# Designing a minibinder for a PqqD family protein

The target is a PqqD family protein from Micromonosporaceae.

Target sequence, possibly one domain of the protein: MTGAAEPVYRVAPAGTAWRRAGDEIVVLDTTSSVYFGLDRSGALLWTRLVDGATSTELVAALTADTPVPAERAVADVRRFLDALLHHGLIQST

Starting binder: GNLPSITIFIFRVDPETGEVELISVESSVSEEAARDWVSERRIPTVQEFVEDYKENGKWPDEEEEQ

Here is the predicted structure of the unmutated complex.
């Protein structure tokens, strides 16, 4: 079930602008004029999403940076991806 | 929940005054902590984002004429 054919998530190429601020990122949805502030962990994942990443890759990046149980990291990444998808900031292939 | 490992702050910035209006926070972070997060940062307005691109020559005509 896990493994082959995992979706690759990527920052939406149109309508999304972002700026790094230290180890954090501020994202602007230019269509809605809504901002999304990403803390250190969110910014880490966002930079991976710029190049495209699977959920598995994001979980690995999160756990390498933040020592949390694997189940917690999976849930947190899923919630993060769901929020970004809901707001149209990323897309999957 | 536990302490959040990922927090997303969702907000708007008044285009005329630059004032920040917090819309929501995705995590157990308190409202006070969320306000502090935003207030400690210089967040560009939508207009400032566009001006940055014009200064870099990447968006010479992306702003439809006003």
């Amino acid at each position: 079930m896990t493994g082959a054919a995992e979706p690759v998530y990527r920052v939406a190429p149109a309508g999304t602008a972002w700026r790094r601020a230290g180890d954090e990122i501020v994202v602007l949805d230019t269509t809605s004029s809504v901002y999304f502030g990403l803390d250190r962990s969110g910014a880490l994942l966002w930079t991976r999403l710029v190049d495209g990443a699977t959920s598995t890759e994001l979980v690995a990046a999160l756990t390498a940076d933040t020592p949390v149980p694997a189940e917690r990291a999976v849930a947190d990444v899923r919630r993060f991806l769901d929020a970004l998808l809901h707001h149209g900031l990323i897309q999957s292939t | 929940g536990n302490l959040p490992s990922i927090t997303i702050f969702i907000f708007r910035v008044d285009p005329e005054t630059g004032e920040v209006e917090l819309i929501s926070v995705e995590s157990s972070v308190s409202e006070e902590a969320a306000r502090d997060w935003v207030s400690e940062r210089r967040i560009p307005t939508v207009q400032e984002f566009v001006e940055d691109y014009k200064e870099n020559g990447k968006w010479p005509d992306e702003e439809e004429e006003q």

Every gain, loss and neutral effect described here, like every structure, is a computational estimate rather than a measurement.

## Round 1

What does P4→L do in a loop of the starting binder, the first reference?

Result: Predicted binding is about the same, so the reference stays. Proline only grazes target R72, whereas leucine rests against both V68 and R72. The added contact brings no evident benefit.

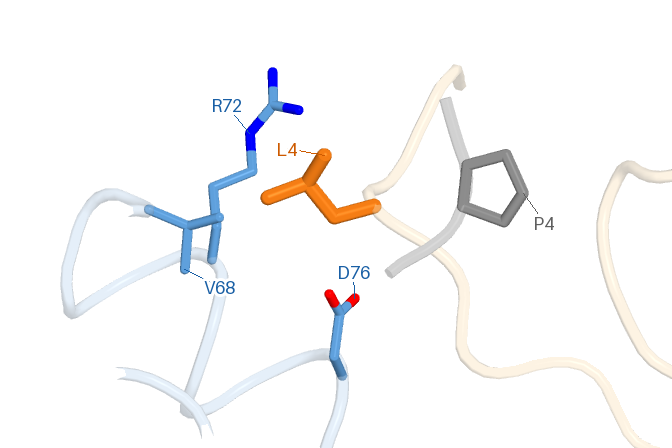
P4→L, with the old side chain in gray, the new one in orange and target V68, R72 and D76 in blue. Only one of the repeated predictions is pictured each time, with dashes for its possible hydrogen bonds; the text goes by what most predictions agree on, which may be fewer bonds.

## Round 2

What happens with I6→K in a binder loop and V13→Y in strand 1?

Result: The variant is a poorer predicted binder and is dropped. In the reference, I6 lies against target S41, D76 and F80, and V13 against target Y35. Lysine's charge may be unwelcome beside F80, or tyrosine too bulky, but the variant cannot be placed reliably enough to tell.

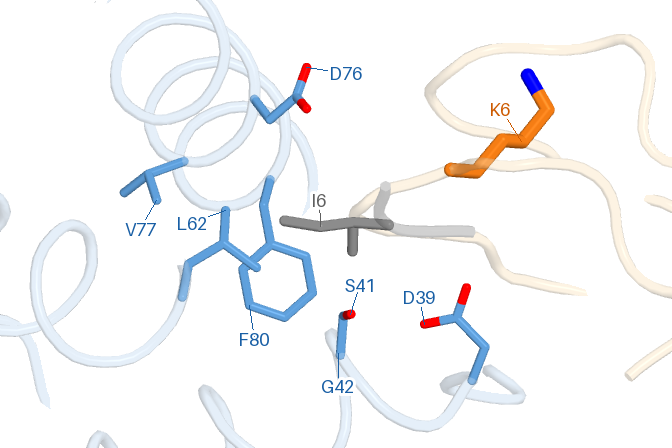
I6→K, overlaid on the reference pose, near target S41, D76 and F80.

## Round 3

How does the binder respond to V29→L in a loop and V46→I in helix 2?

Result: It ranks about the same, and neither substitution is kept. Position 29 makes no lasting target contact with either side chain. Isoleucine preserves valine's packing against target L28 and Y35 and its backbone hydrogen bond to Y35, and also reaches S33. Elsewhere, binder E26 settles against target A83.

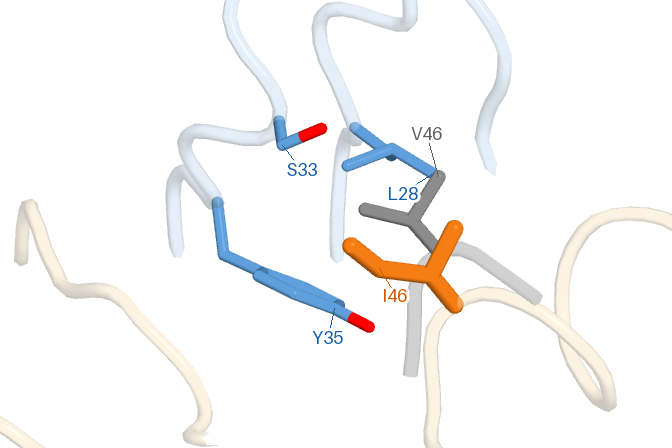
V46→I beside target L28, S33 and Y35.

## Round 4

What follows from W37→Y in the binder's helix 1 and T45→I in a loop?

Result: The pair is predicted to impair binding and is discarded. Tryptophan hydrogen-bonds to target E24 and lies against E24 and G37. Tyrosine holds neither contact, perhaps because its single ring fits differently. Position 45 touches the target only lightly before and after.

Binder I43 and P44 also lose their contacts with target Y35, the salt bridge to target E24 passes from binder R41 to R42, and the backbone of binder S27 gains a hydrogen bond to target R79.

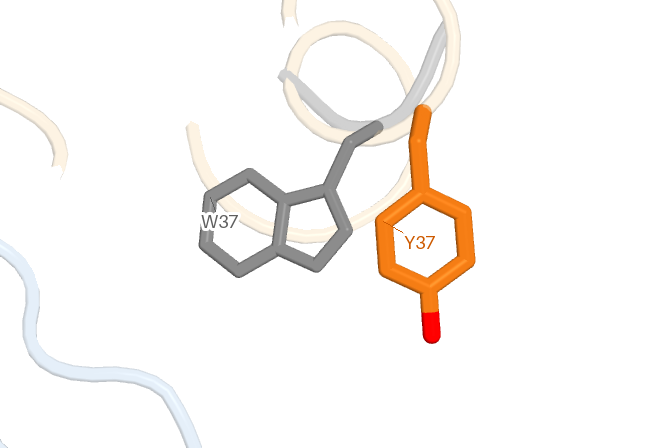
W37→Y, with the old binder overlaid on the new pose and no target residue near enough to draw.

## Round 5

What is the effect of F11→Y and V13→T, both in the binder's strand 1?

Result: This design is predicted to bind worse, and the reference stands. Y11 retains the packing and backbone hydrogen bond with target Y35, but T13 only brushes the residue that valine sat against. Both substitutions add a hydroxyl, so this patch may prefer nonpolar partners.

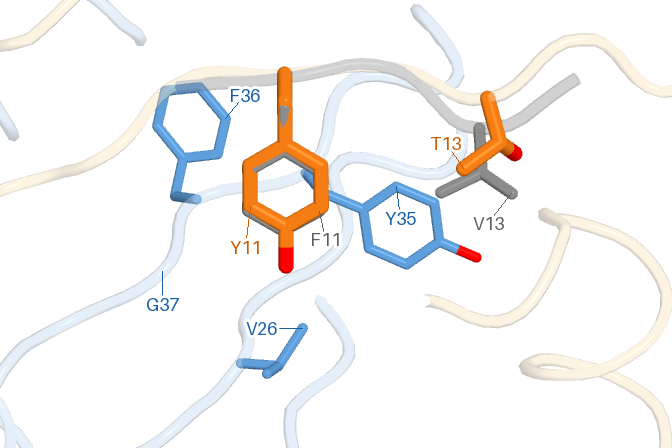
F11→Y and V13→T near target V26, Y35, F36 and G37.

## Round 6

How does E26→I in the binder's strand 2 fare?

Result: It is predicted to leave binding essentially unchanged and is not adopted. Glutamate skims target A83, while isoleucine leans on target R79, an apparently even trade.

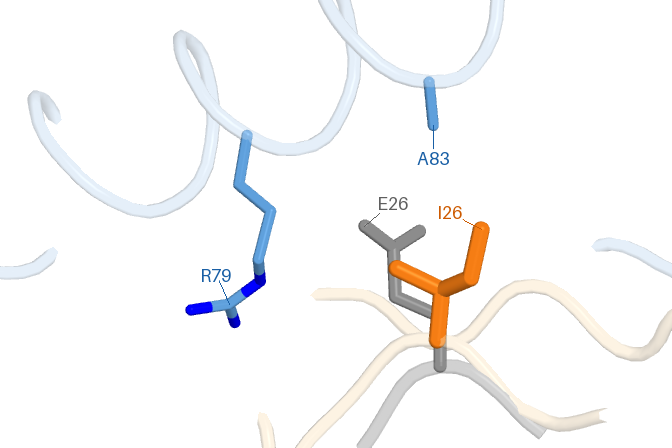
E26→I with target R79 and A83.

## Round 7

What does I43→L do in the loop between the binder's helices?

Result: The variant is expected to be a weaker binder, so I43 stays. Isoleucine nestles against target Y35, whereas leucine loses that contact and merely grazes target V26. The two are alike in size and hydrophobicity, which suggests that the position of the branch matters here.

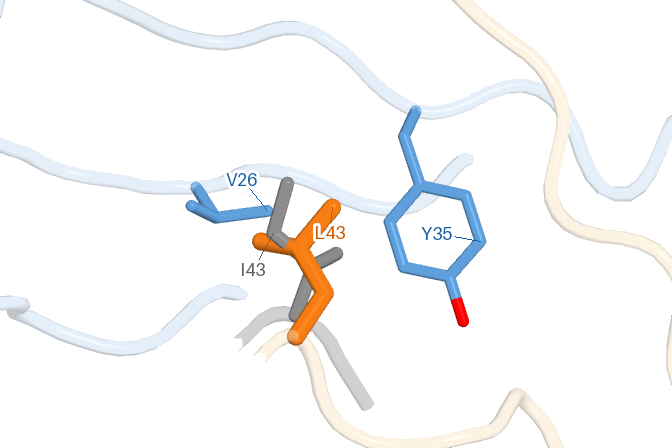
I43→L beside target V26 and Y35.

## Round 8

What happens with I8→M in the binder's strand 1 and W37→F in helix 1?

Result: The design ranks worse and is set aside. Its placement on the target is uncertain. In the reference, I8 sits among the hydrophobic target residues F36, L38 and F80, where flexible methionine may fit less snugly. Phenylalanine also lacks the ring NH that lets tryptophan bond to target E24. Either change could be responsible.

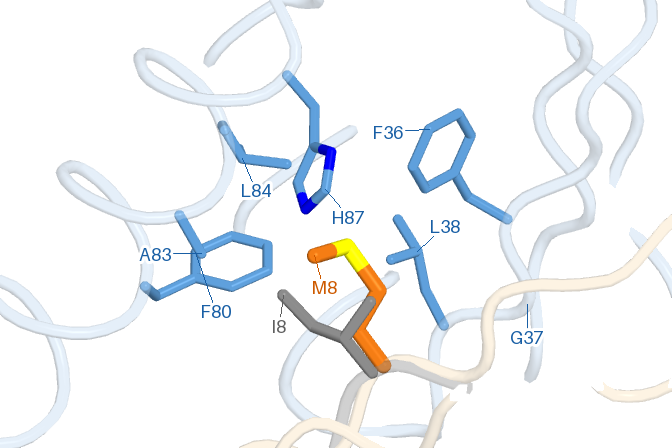
I8→M among target F36, L38, F80 and L84.

## Round 9

How does the binder respond to F11→K in strand 1 and D52→W in helix 2?

Result: It is a far poorer predicted binder and is rejected. No dependable pose emerges. Lysine replaces an aromatic ring that lay against target Y35, and tryptophan cannot form aspartate's salt bridge with target R19, so both plausibly contribute.

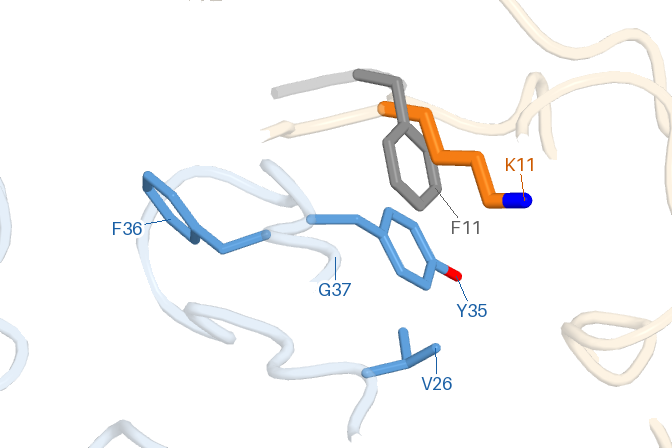
F11→K, overlaid on the reference pose, near target V26, Y35, F36 and G37.

## Round 10

What follows from I8→G and F9→W, neighbours in the binder's strand 1?

Result: The variant is predicted to bind much worse and is dropped. How it would sit is unresolved. Glycine removes the side chain that met target F36, L38 and F80, and may loosen the strand. F9 lies against target G37 and pairs with its backbone, an arrangement the larger tryptophan might crowd.

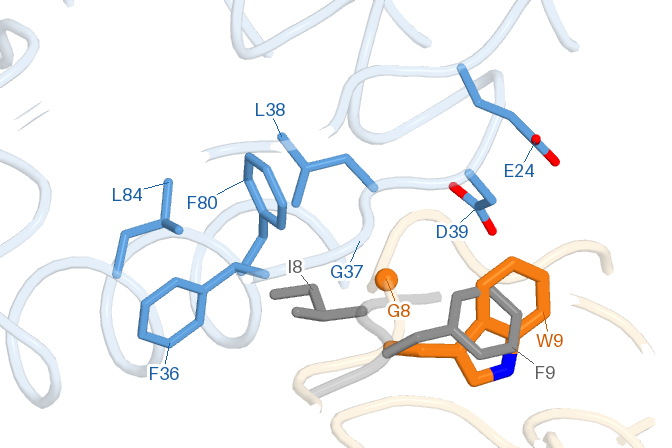
I8→G and F9→W near target F36, G37, L38 and F80.

## Round 11

What is the effect of I6→P in the loop before the binder's strand 1?

Result: This substitution is predicted to improve binding and gives a new reference. Proline keeps isoleucine's contacts with target S41, D76 and F80 and adds L45 and L62. Nearby, binder L3 meets target V68, binder S5 hydrogen-bonds to target R72, and binder I8 reaches target L84. The compact, nonpolar ring may fix the loop in a shape that suits this largely hydrophobic site.

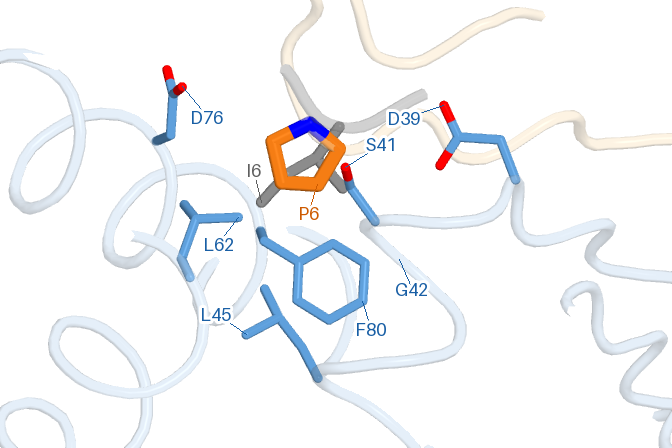
I6→P among target S41, L45, L62, D76 and F80.

## Round 12

How do S27→G in a binder loop and V46→I in helix 2 fare together?

Result: The design ranks better, and both are carried forward. The contacts offer no clear reason. Position 27 has no stable target contact either way, and I46 meets target L28, S33 and Y35 just as valine does in the reference. The backbone of binder P4 gains a hydrogen bond to target S41, while binder L3, P6 and T45 lose contacts with target V68, L62 and Y35, respectively.

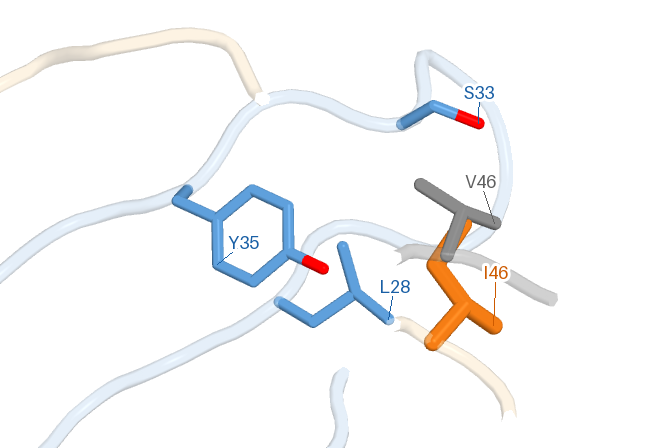
V46→I next to target L28, S33 and Y35.

## Round 13

What happens with F11→A in the binder's strand 1 and I23→A in strand 2?

Result: The variant is expected to be a much weaker binder, and the reference holds. It has no trustworthy pose. Alanine is probably too short to replace either F11 against target Y35 or I23 against target V34.

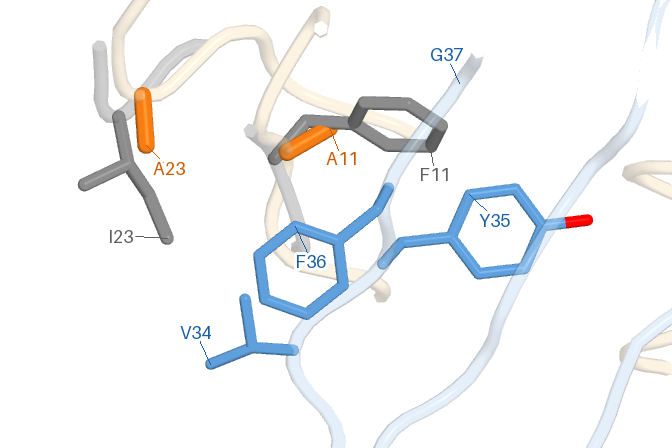
F11→A and I23→A near target V34, Y35, F36 and G37.

## Round 14

What do N2→P and E62→S do in loops near the binder's two ends?

Result: They yield a better predicted binder, which becomes the reference. Asparagine rests on target T66, whereas proline only skims R40, T66 and P67. Position 62 has no consistent target contact before or after, so the contacts leave the gain unexplained.

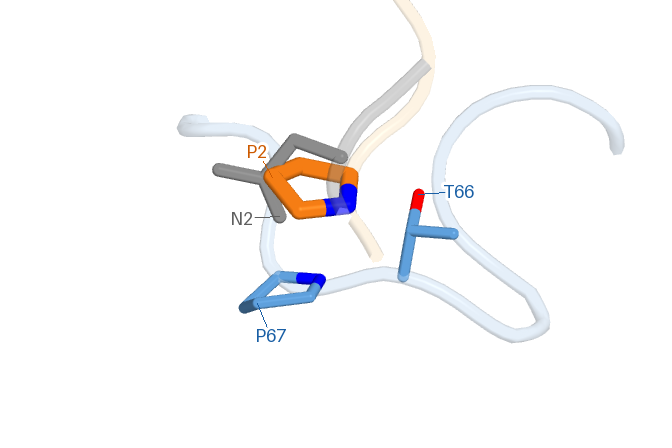
N2→P beside target T66 and P67.

## Round 15

How does the binder respond to F49→M in helix 2 and W59→V in a loop?

Result: It is predicted to bind better, and both substitutions are kept. Methionine retains phenylalanine's contacts with target W18, R19, V26 and L28, exchanging A17 for V27. Valine gives up tryptophan's contact with target A17. A flexible nonpolar chain at position 49 may follow the target's strands more closely, although neither substitution is tested alone.

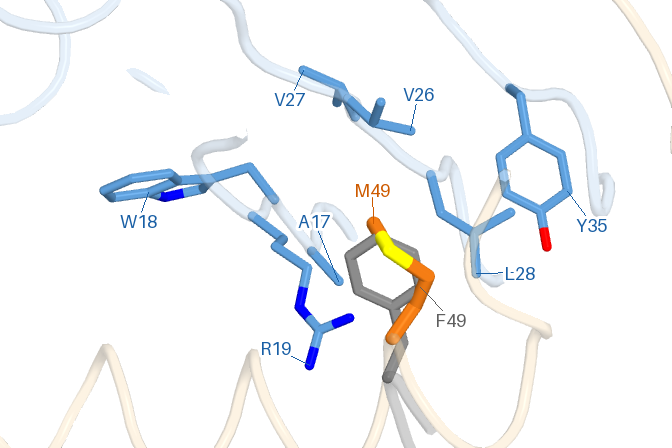
F49→M against target A17, W18, R19, V26, V27 and L28.

## Round 16

What follows from R42→I and E63→D, both in binder loops?

Result: The design ranks far worse and is discarded. Neither original residue engages the target steadily, whereas I42 meets target V26 and D63 meets target W18 and R20. Other contacts appear too, including a hydrogen bond from binder E26 to target H87. However, binder I23, E26 and I43 no longer rest on target V34, A83 and Y35, respectively, losses that may outweigh the additions.

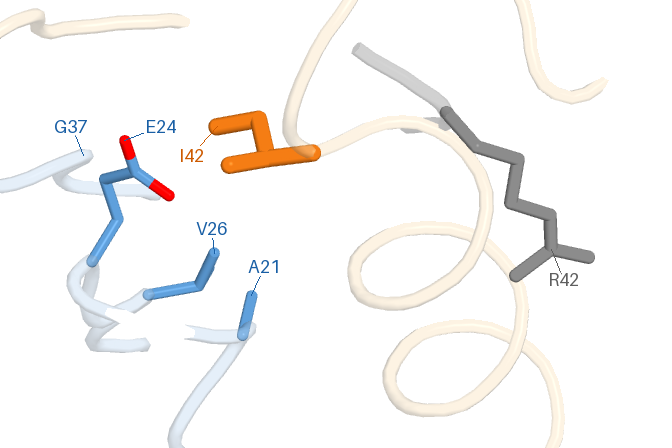
R42→I, with the old binder overlaid on the new pose, near target A21, E24, V26 and G37.

## What does this target want from a binder?

The best design comes from round 15 and is a far better predicted binder than the start, with a confidently modelled interface. It carries N2→P, I6→P, S27→G, V46→I, F49→M, W59→V and E62→S.

Final binder: GPLPSPTIFIFRVDPETGEVELISVEGSVSEEAARDWVSERRIPTIQEMVEDYKENGKVPDSEEEQ

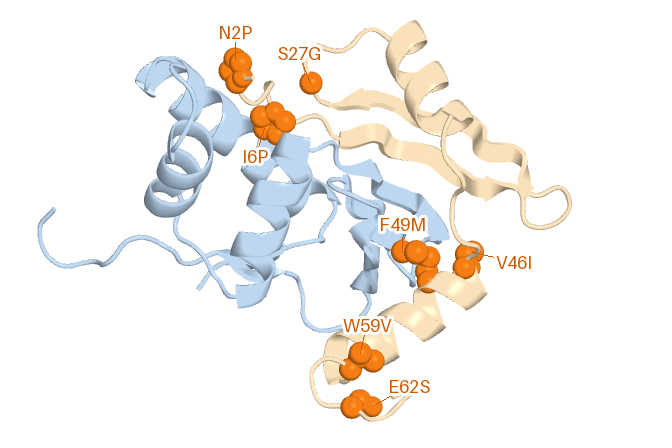
The final complex, with the target in pale blue, the binder in pale orange and side chains that differ from the start as orange spheres.

The predictions favor a binder that pairs backbone to backbone with the target, here through T7, F9 and F11 to target D39, G37 and Y35. Substantial nonpolar side chains flank this pairing: binder I8 against target F36, L38, F80 and L84, binder I23 against target V34, and binder F11, V13, I43 and I46 around target Y35.

Proline at binder position 6, beside target L45 and F80, is the only substitution predicted to help on its own. Methionine at 49 appears to suit the surface around target W18 and V26. The favored designs also retain polar links from binder W37 and R41 to target E24, and from binder D52 to target R19.

The predictions disfavor leucine at binder position 43. With less certainty, because these substitutions come in pairs, they also argue against lysine at 6 or 11, tiny residues at 8, 11 or 23, hydroxyls at 11 and 13, smaller rings at 37, and new peripheral contacts made at the cost of packing around target V34 and Y35.